# Nanobody design review: ASCH domain-containing protein

The target was an ASCH domain-containing protein from Hymenobacter.

Target sequence: MILGFDPAFAAPIQAGTKIHTIRRGYRWQAGQLISFCLNADQATGQTFHPDNTVSSIQHLRILHGQHLFIDERPILGAELEQLAQHDGFPNSEALLNWFHYHYGPLFEGQLIHWTPARY

Starting nanobody (VHH), numbered sequentially rather than by an antibody scheme: EVQLLESGGGLVQPGGSLRLSCAASGFTFSDYLMYWVRQAPGKGPEWVSTIYEDGRTKYYADSVKGRFTISRDNSKNTLYLQMNSLRAEDTAVYYCAKENEDSDHPHGHYRGQGTLVTVSS

All structures and binding effects described here were predicted by computation, and none was measured.

## 1. Ser103Asn + His109Phe

With Ser103Asn + His109Phe, predicted target binding was diminished. In the binder's CDR3, Ser103 had only grazed target Gly4, Phe5 and Arg23, and His109 had held no steady contact. The variant could not be placed reliably on the target, so the contacts offered no explanation, and neither replacement could be singled out. The starting design remained the parent sequence.

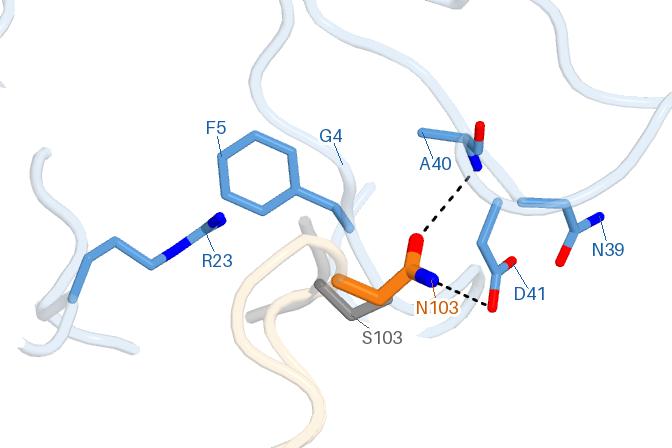
Ser103Asn near target Gly4, Phe5, Arg23 and Asp41, with the old side chain gray, the new one orange and target residues blue. These views use one predicted model apiece and draw its polar contacts as dashes; the description keeps to bonds found in a majority of the models.

## 2. Gly108Ala

Per the computation, Gly108Ala appeared to be neutral. Gly108 in CDR3 had made no consistent contact, and the added methyl group only brushed target His102, probably burying too little surface to matter. The replacement was not kept.

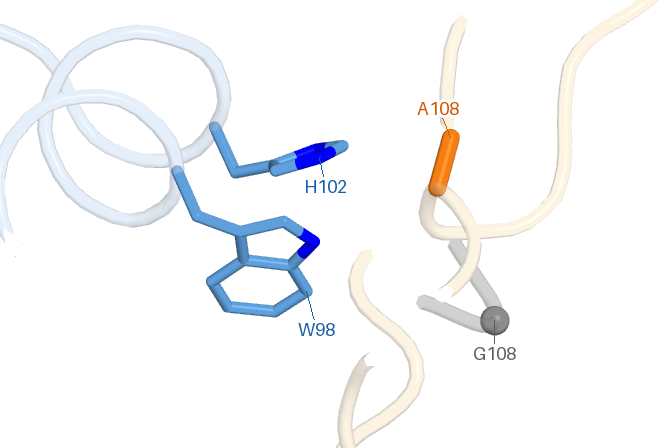
Gly108Ala near target Trp98 and His102, with the old binder laid onto the new pose.

## 3. Ser103Gly

As I read the prediction, Ser103Gly was a non-event for binding. Like serine, glycine sat loosely against target Gly4 and Arg23, and it skimmed Ile22 and Trp98 in place of Phe5. Binder Tyr110 lost its hydrogen bond to target Asp41. The serine hydroxyl seemed to contribute little, and the parent sequence stood.

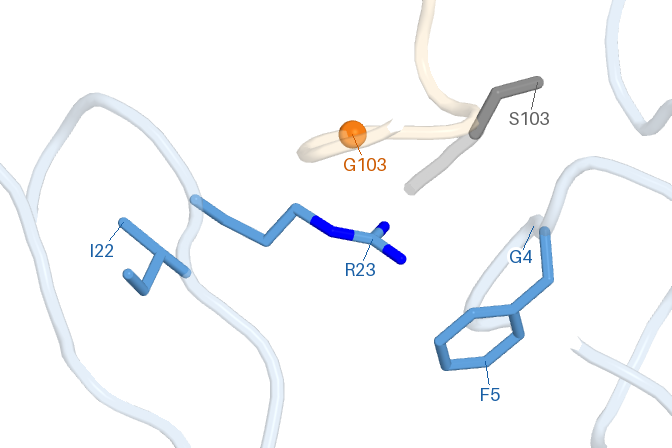
Ser103Gly beside target Gly4, Phe5, Ile22 and Arg23.

## 4. Asp102Ser

The Asp102Ser variant was assessed next, and its computed binding was on par with that of the parent sequence. Asp102 in CDR3 had lain lightly against target Gly4, Phe5, Arg23, Ala40 and Asp41. Serine formed a backbone-to-backbone hydrogen bond with target Gly4, but this brought no net benefit and it was not adopted.

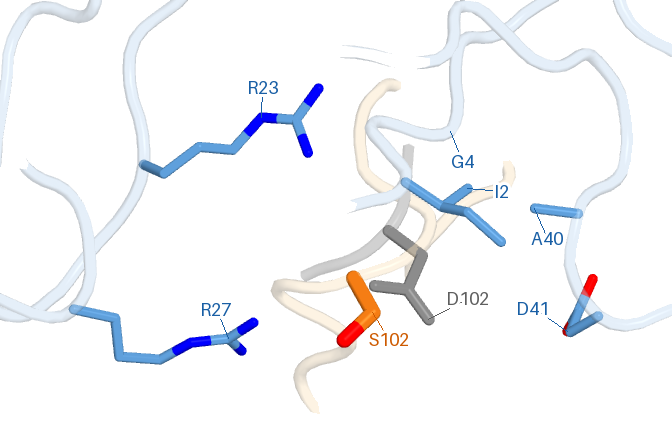
Asp102Ser among target Gly4, Arg23, Ala40 and Asp41.

## 5. Asp102Gly

Bottom line on Asp102Gly: predicted binding was unaffected. The aspartate's glancing contacts gave way to main-chain hydrogen bonds with target Gly4 and Phe5. Glycine may have let the loop approach more closely while making it costlier to order. Asp102 stayed in the binder.

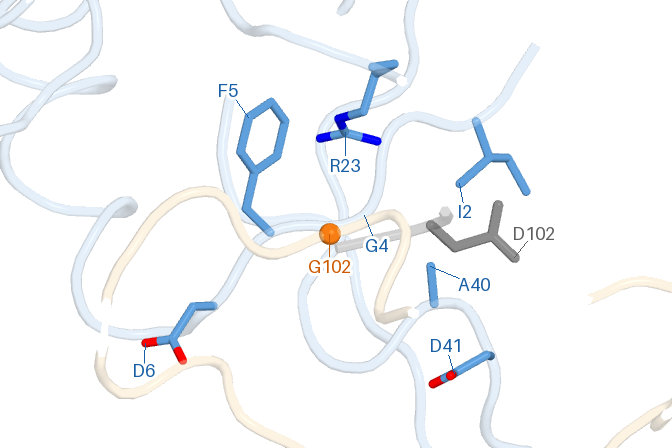
Asp102Gly among target Gly4, Phe5, Arg23 and Asp41.

## 6. Leu33Trp + Asp104Tyr

With Leu33Trp + Asp104Tyr, modelled target binding was greatly diminished. Leu33 in CDR1 had rested against target Arg24 and Tyr103. Asp104 in CDR3 had formed a salt bridge with target Lys18, a hydrogen bond to Thr21 and a contact with Phe9, although it lay near the like-charged Asp87.

No dependable bound structure emerged. Either bulky aromatic could have crowded its site, and tyrosine also removed a paired charge, but the variant did not separate these effects. Both replacements were dropped.

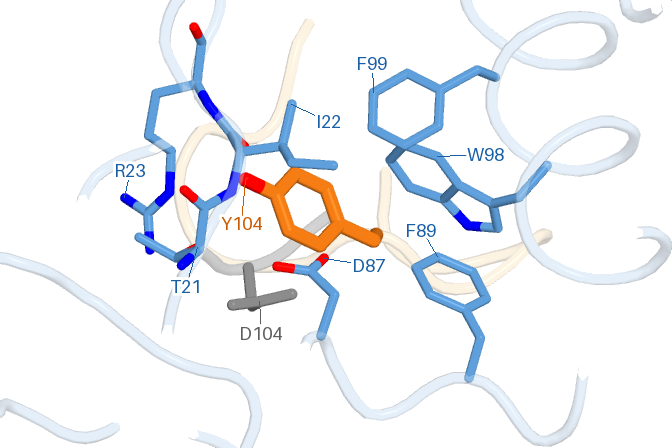
Asp104Tyr near target Thr21, Arg23, Asp87 and Trp98, with the variant laid onto the earlier design's pose.

## 7. Tyr59Thr + Tyr110Phe

According to the model, Tyr59Thr + Tyr110Phe appeared to be neutral. In CDR2, threonine gave up the tyrosine's packing against target Pro105 and Leu106. In CDR3, Phe110 lacked the hydrogen bond to target Asp41 and only grazed Asp41 and Gln42. In the framework, Trp47 gained contact with target Tyr103, while Val37 and Pro45 left target Tyr101. The lost contacts were presumably minor or offset, and neither replacement was retained.

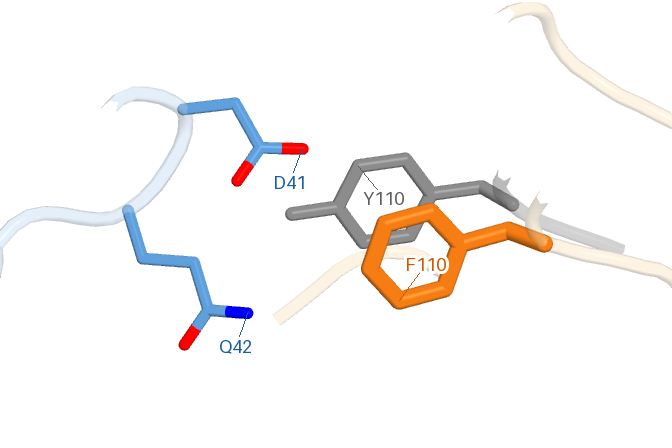
Tyr110Phe beside target Asp41 and Gln42.

## 8. Glu101Lys

The way I saw it, Glu101Lys was a gain for predicted binding. Glu101 in CDR3 had made a salt bridge with target Arg27 and a backbone hydrogen bond to Arg23. Lysine instead made a backbone hydrogen bond to target Arg27 and brought its positive charge near Arg24, which locally looked like a poor trade.

The benefit may have arisen further along the loop. Binder Ser103 settled against target Gly4, binder Asp104 formed a main-chain hydrogen bond with target Asp6, and binder Pro106 packed against that same aspartate. This variant became the parent sequence.

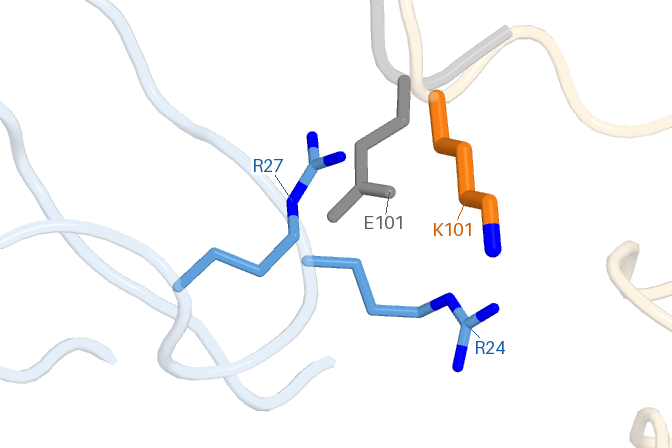
Glu101Lys beside target Arg24 and Arg27.

## 9. Ser103Asn

Here it was Ser103Asn alone that was assessed, and its predicted binding was stronger than that of the parent sequence. Serine had packed only against target Gly4. Asparagine lay against target Gly4, Phe5 and Asn39, and hydrogen-bonded to Asp41 and to the backbone of Phe5 and Ala40. A neutral amide, able to both donate and accept hydrogen bonds, plausibly suited this polar site.

Binder Lys101 lost its bond to target Arg27, and binder Asp102 came near the like-charged target Asp41, but Asn103 was carried forward. The loss in variant 1 could therefore have reflected His109Phe, the absence of Lys101, or both.

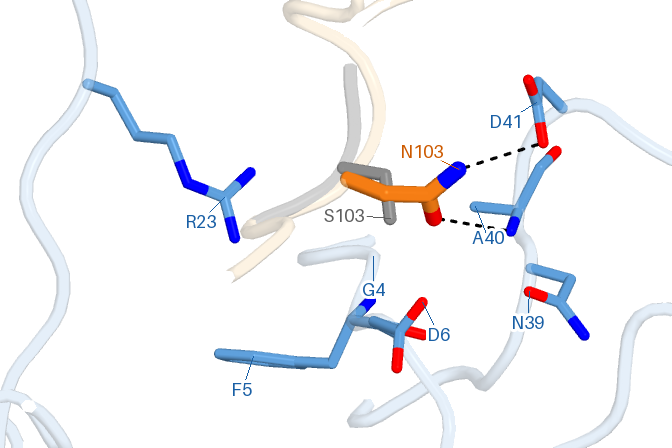
Ser103Asn among target Gly4, Phe5, Asn39, Ala40 and Asp41.

## 10. Leu33Trp

Bottom line on Leu33Trp: far poorer predicted binding. Leucine had fitted against target Arg24 and Tyr103, whereas the tryptophan variant had no reliable placement, suggesting too little room for an indole ring. Leucine was kept. Because this replacement was so damaging alone, variant 6 said little about Asp104Tyr.

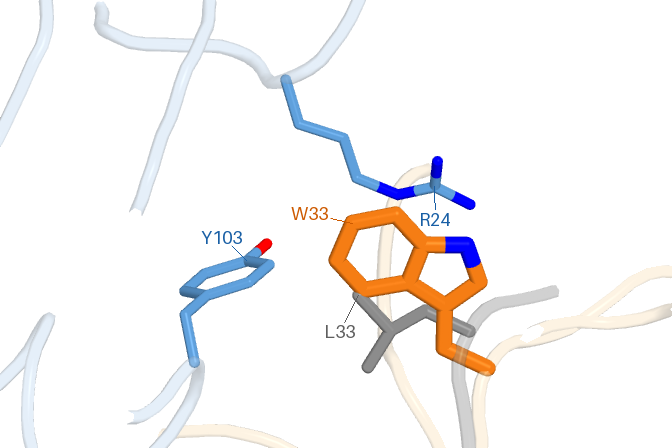
Leu33Trp beside target Arg24 and Tyr103.

## 11. Asp104Arg + Pro106Glu

With Asp104Arg + Pro106Glu, computed target binding was diminished. Binder Asp104 had paired with target Lys18, hydrogen-bonded to Thr21 and the backbone of Gly4 and Asp6, and packed against Phe5 and Phe9. Arginine made only a backbone hydrogen bond to target Trp98. Binder Pro106 had lain against target Asp6 and Phe9 with a backbone bond to Trp98, whereas glutamate merely skimmed Trp98 and His102.

The binder shifted, and its Asp102 and Asn103 lost their hold on target Gly4. Reversing the charge beside a lysine and placing an acid near an aspartate were both plausible causes. Neither replacement was kept.

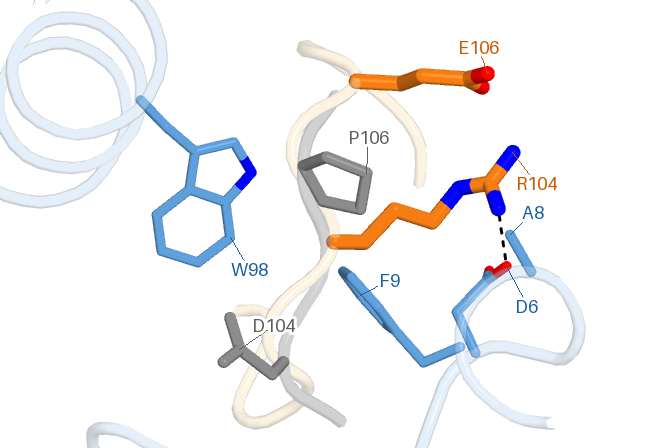
Asp104Arg + Pro106Glu near target Asp6, Ala8, Phe9 and Trp98, with the old binder laid onto the new pose.

## 12. Pro106Leu

Per the prediction, Pro106Leu appeared to be neutral. Leucine preserved the packing against target Asp6 and Phe9 but lost the backbone bond to Trp98. Binder Asn100 and His109 gained hydrogen bonds to target Asp41 and His102, respectively, and binder His105 reached target Gly88, while binder Asn103 stopped packing against target Phe5. These changes apparently balanced, and the parent sequence was unchanged.

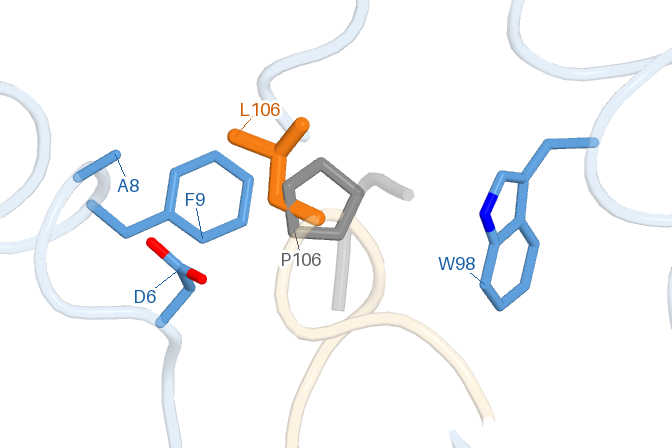
Pro106Leu beside target Asp6, Ala8, Phe9 and Trp98.

## 13. Tyr59Arg + Pro106Leu

To my eye, Tyr59Arg + Pro106Leu was a gain for modelled binding. Binder Tyr59 had rested on target Pro105, while arginine only brushed target Leu106. The binder's own Leu106 again covered target Asp6 and Phe9. Binder Trp47, His105 and His107 gained packing against target Tyr103, Gly88 and Asn39, respectively, and binder Asn103 lost its packing against target Phe5.

Since Pro106Leu alone had been neutral, Tyr59Arg evidently made the difference, at least alongside the leucine. Its own faint contact did not explain why. Both replacements entered the parent sequence.

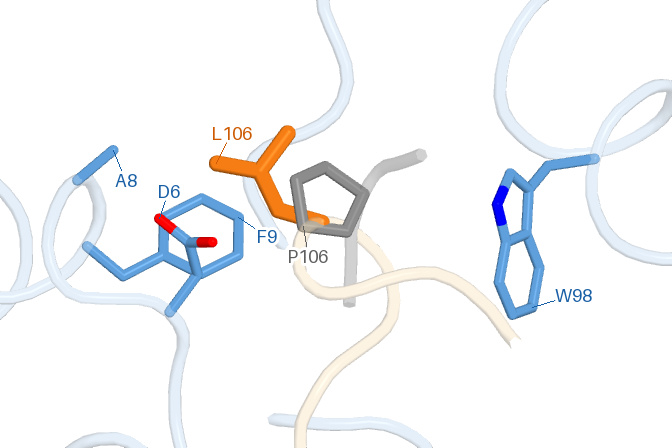
Pro106Leu in the paired variant, beside target Asp6, Ala8, Phe9 and Trp98.

## 14. Glu99Asp + Asn103Glu

The variant assessed here was Glu99Asp + Asn103Glu, and its expected binding was far weaker than that of the parent sequence. In CDR3, Asp99 preserved the salt bridge with target Arg24, the hydrogen bond to Tyr103 and the packing against both. Binder Glu103 lost the hydrogen bonds to target Phe5 and Asp41 and set a negative charge beside the latter.

Binder Asp102 gained a salt bridge with target Arg27, but binder His105 left target Gly88 and binder His107 lost its bond to target Asn39. Repulsion at Glu103 seemed the likelier cause, although neither replacement was tested alone. Both were discarded.

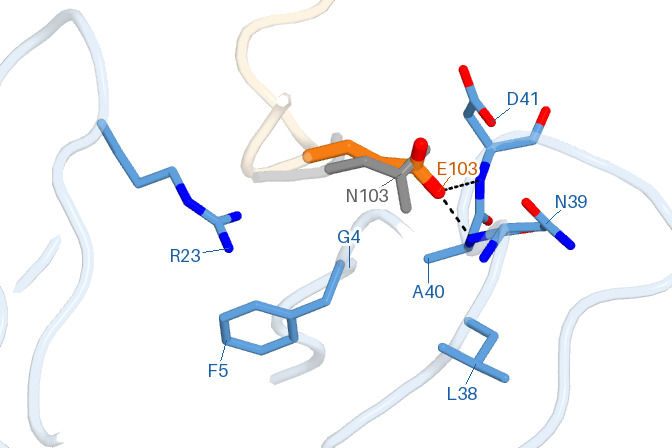
Asn103Glu among target Gly4, Phe5, Asn39, Ala40 and Asp41.

## 15. Glu53His

Bottom line on Glu53His: poorer computed binding. Glu53 in CDR2 had formed a salt bridge with target Arg24, and the largely uncharged histidine found no lasting partner. Binder Lys101 moved clear of target Arg24 and regained its backbone bond to Arg27, while binder His107 lost packing against target Asn39. The missing charge pair probably dominated, and Glu53 stayed.

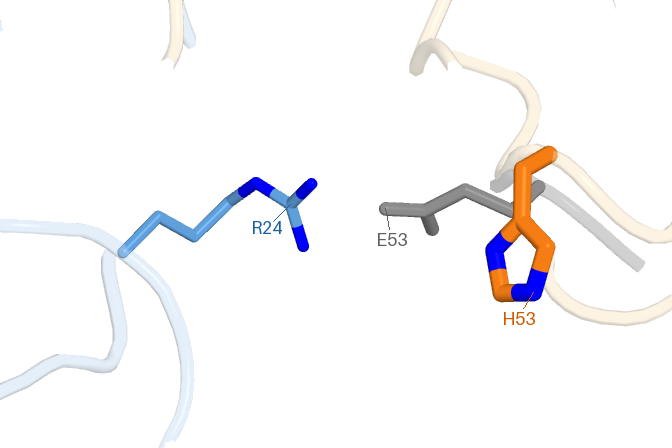
Glu53His beside target Arg24.

## 16. Asp102Leu + His107Arg

With Asp102Leu + His107Arg, predicted target binding was sharply diminished. Binder Asp102 had bonded to the backbone of target Gly4 and lain against Asp41. Leucine remained well engaged, contacting target Gly4, Ala40 and Asp41, with backbone bonds to Phe5 and Arg23. Binder His107 had packed against target Asp6 and Asn39 and hydrogen-bonded to the latter, whereas arginine only grazed Trp98.

Binder Asn103 also lost its packing against target Gly4 and Asn39 and its bond to Phe5. Either replacement could have unseated the loop, and neither was kept.

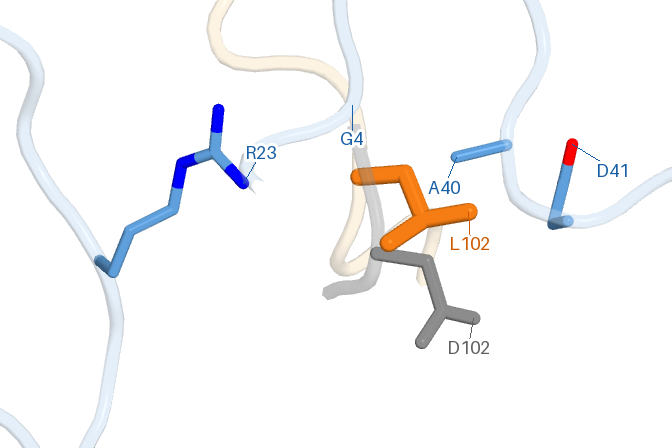
Asp102Leu among target Gly4, Arg23, Ala40 and Asp41.

## 17. Tyr35Leu

Per the computation, Tyr35Leu appeared to compromise binding severely. Tyr35 in CDR1 had both packed against and hydrogen-bonded to target His102. Leucine, shorter and lacking both ring and hydroxyl, scarcely reached target His102 and Tyr103. The disturbance seemed to spread into CDR3, where His105 left target Gly88 and His107 lost its contact with target Asp6 and its bond to target Asn39. Tyrosine was retained.

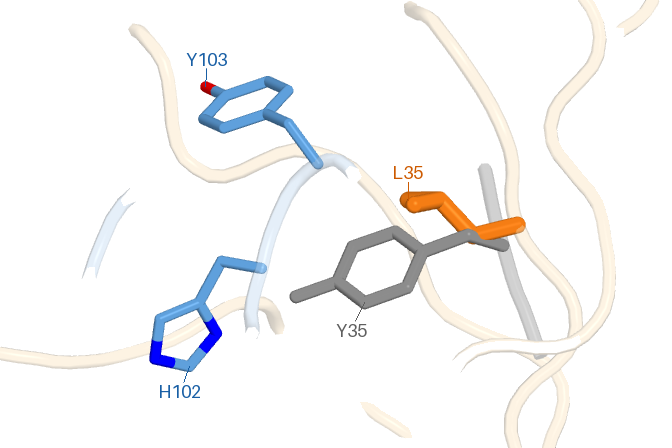
Tyr35Leu beside target His102 and Tyr103.

## The resulting design and what the target wanted

The best design was variant 13, which carried Tyr59Arg + Glu101Lys + Ser103Asn + Pro106Leu. Its predicted binding was far better than that of the starting nanobody, and its interface was modelled with moderate confidence.

Final sequence: EVQLLESGGGLVQPGGSLRLSCAASGFTFSDYLMYWVRQAPGKGPEWVSTIYEDGRTKRYADSVKGRFTISRDNSKNTLYLQMNSLRAEDTAVYYCAKENKDNDHLHGHYRGQGTLVTVSS

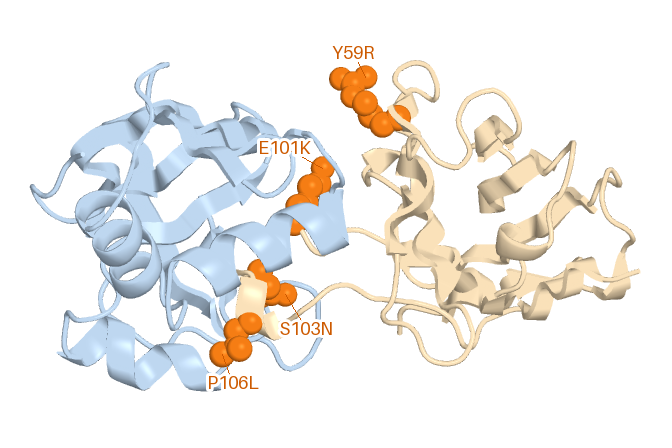
The whole final complex, with the target pale blue, the binder pale orange and the side chains that differ from the start as orange spheres.

The predictions favored a CDR3 seated along target Gly4 to Asp6. In the binder, that meant a neutral amide at 103 bonding to target Phe5, Ala40 and Asp41, and lysine over glutamate at 101, apparently for its effect on the loop. Binder position 106 accepted nonpolar proline or leucine against target Phe9, with leucine scoring a gain only alongside Arg59. An acid at 104 facing target Lys18 and Arg23, and histidine at 107 against target Asn39, also looked worth keeping, though each was changed only in paired variants.

Around target Arg24, His102 and Tyr103, the predictions favored the binder's original residues: a moderately sized aliphatic side chain at 33, tyrosine at 35 and an acid at 53. Binder position 99 also paired with target Arg24, but only acids were tried there. Small side chains at binder positions 102 and 108 were tolerated in the starting background.

The models argued against tryptophan at binder position 33, leucine at 35 and loss of the charge at 53. Less certainly, they disfavored acids at 103 or 106 and arginine at 104 or 107, which appeared in variants that loosened the hold of CDR3 on the target.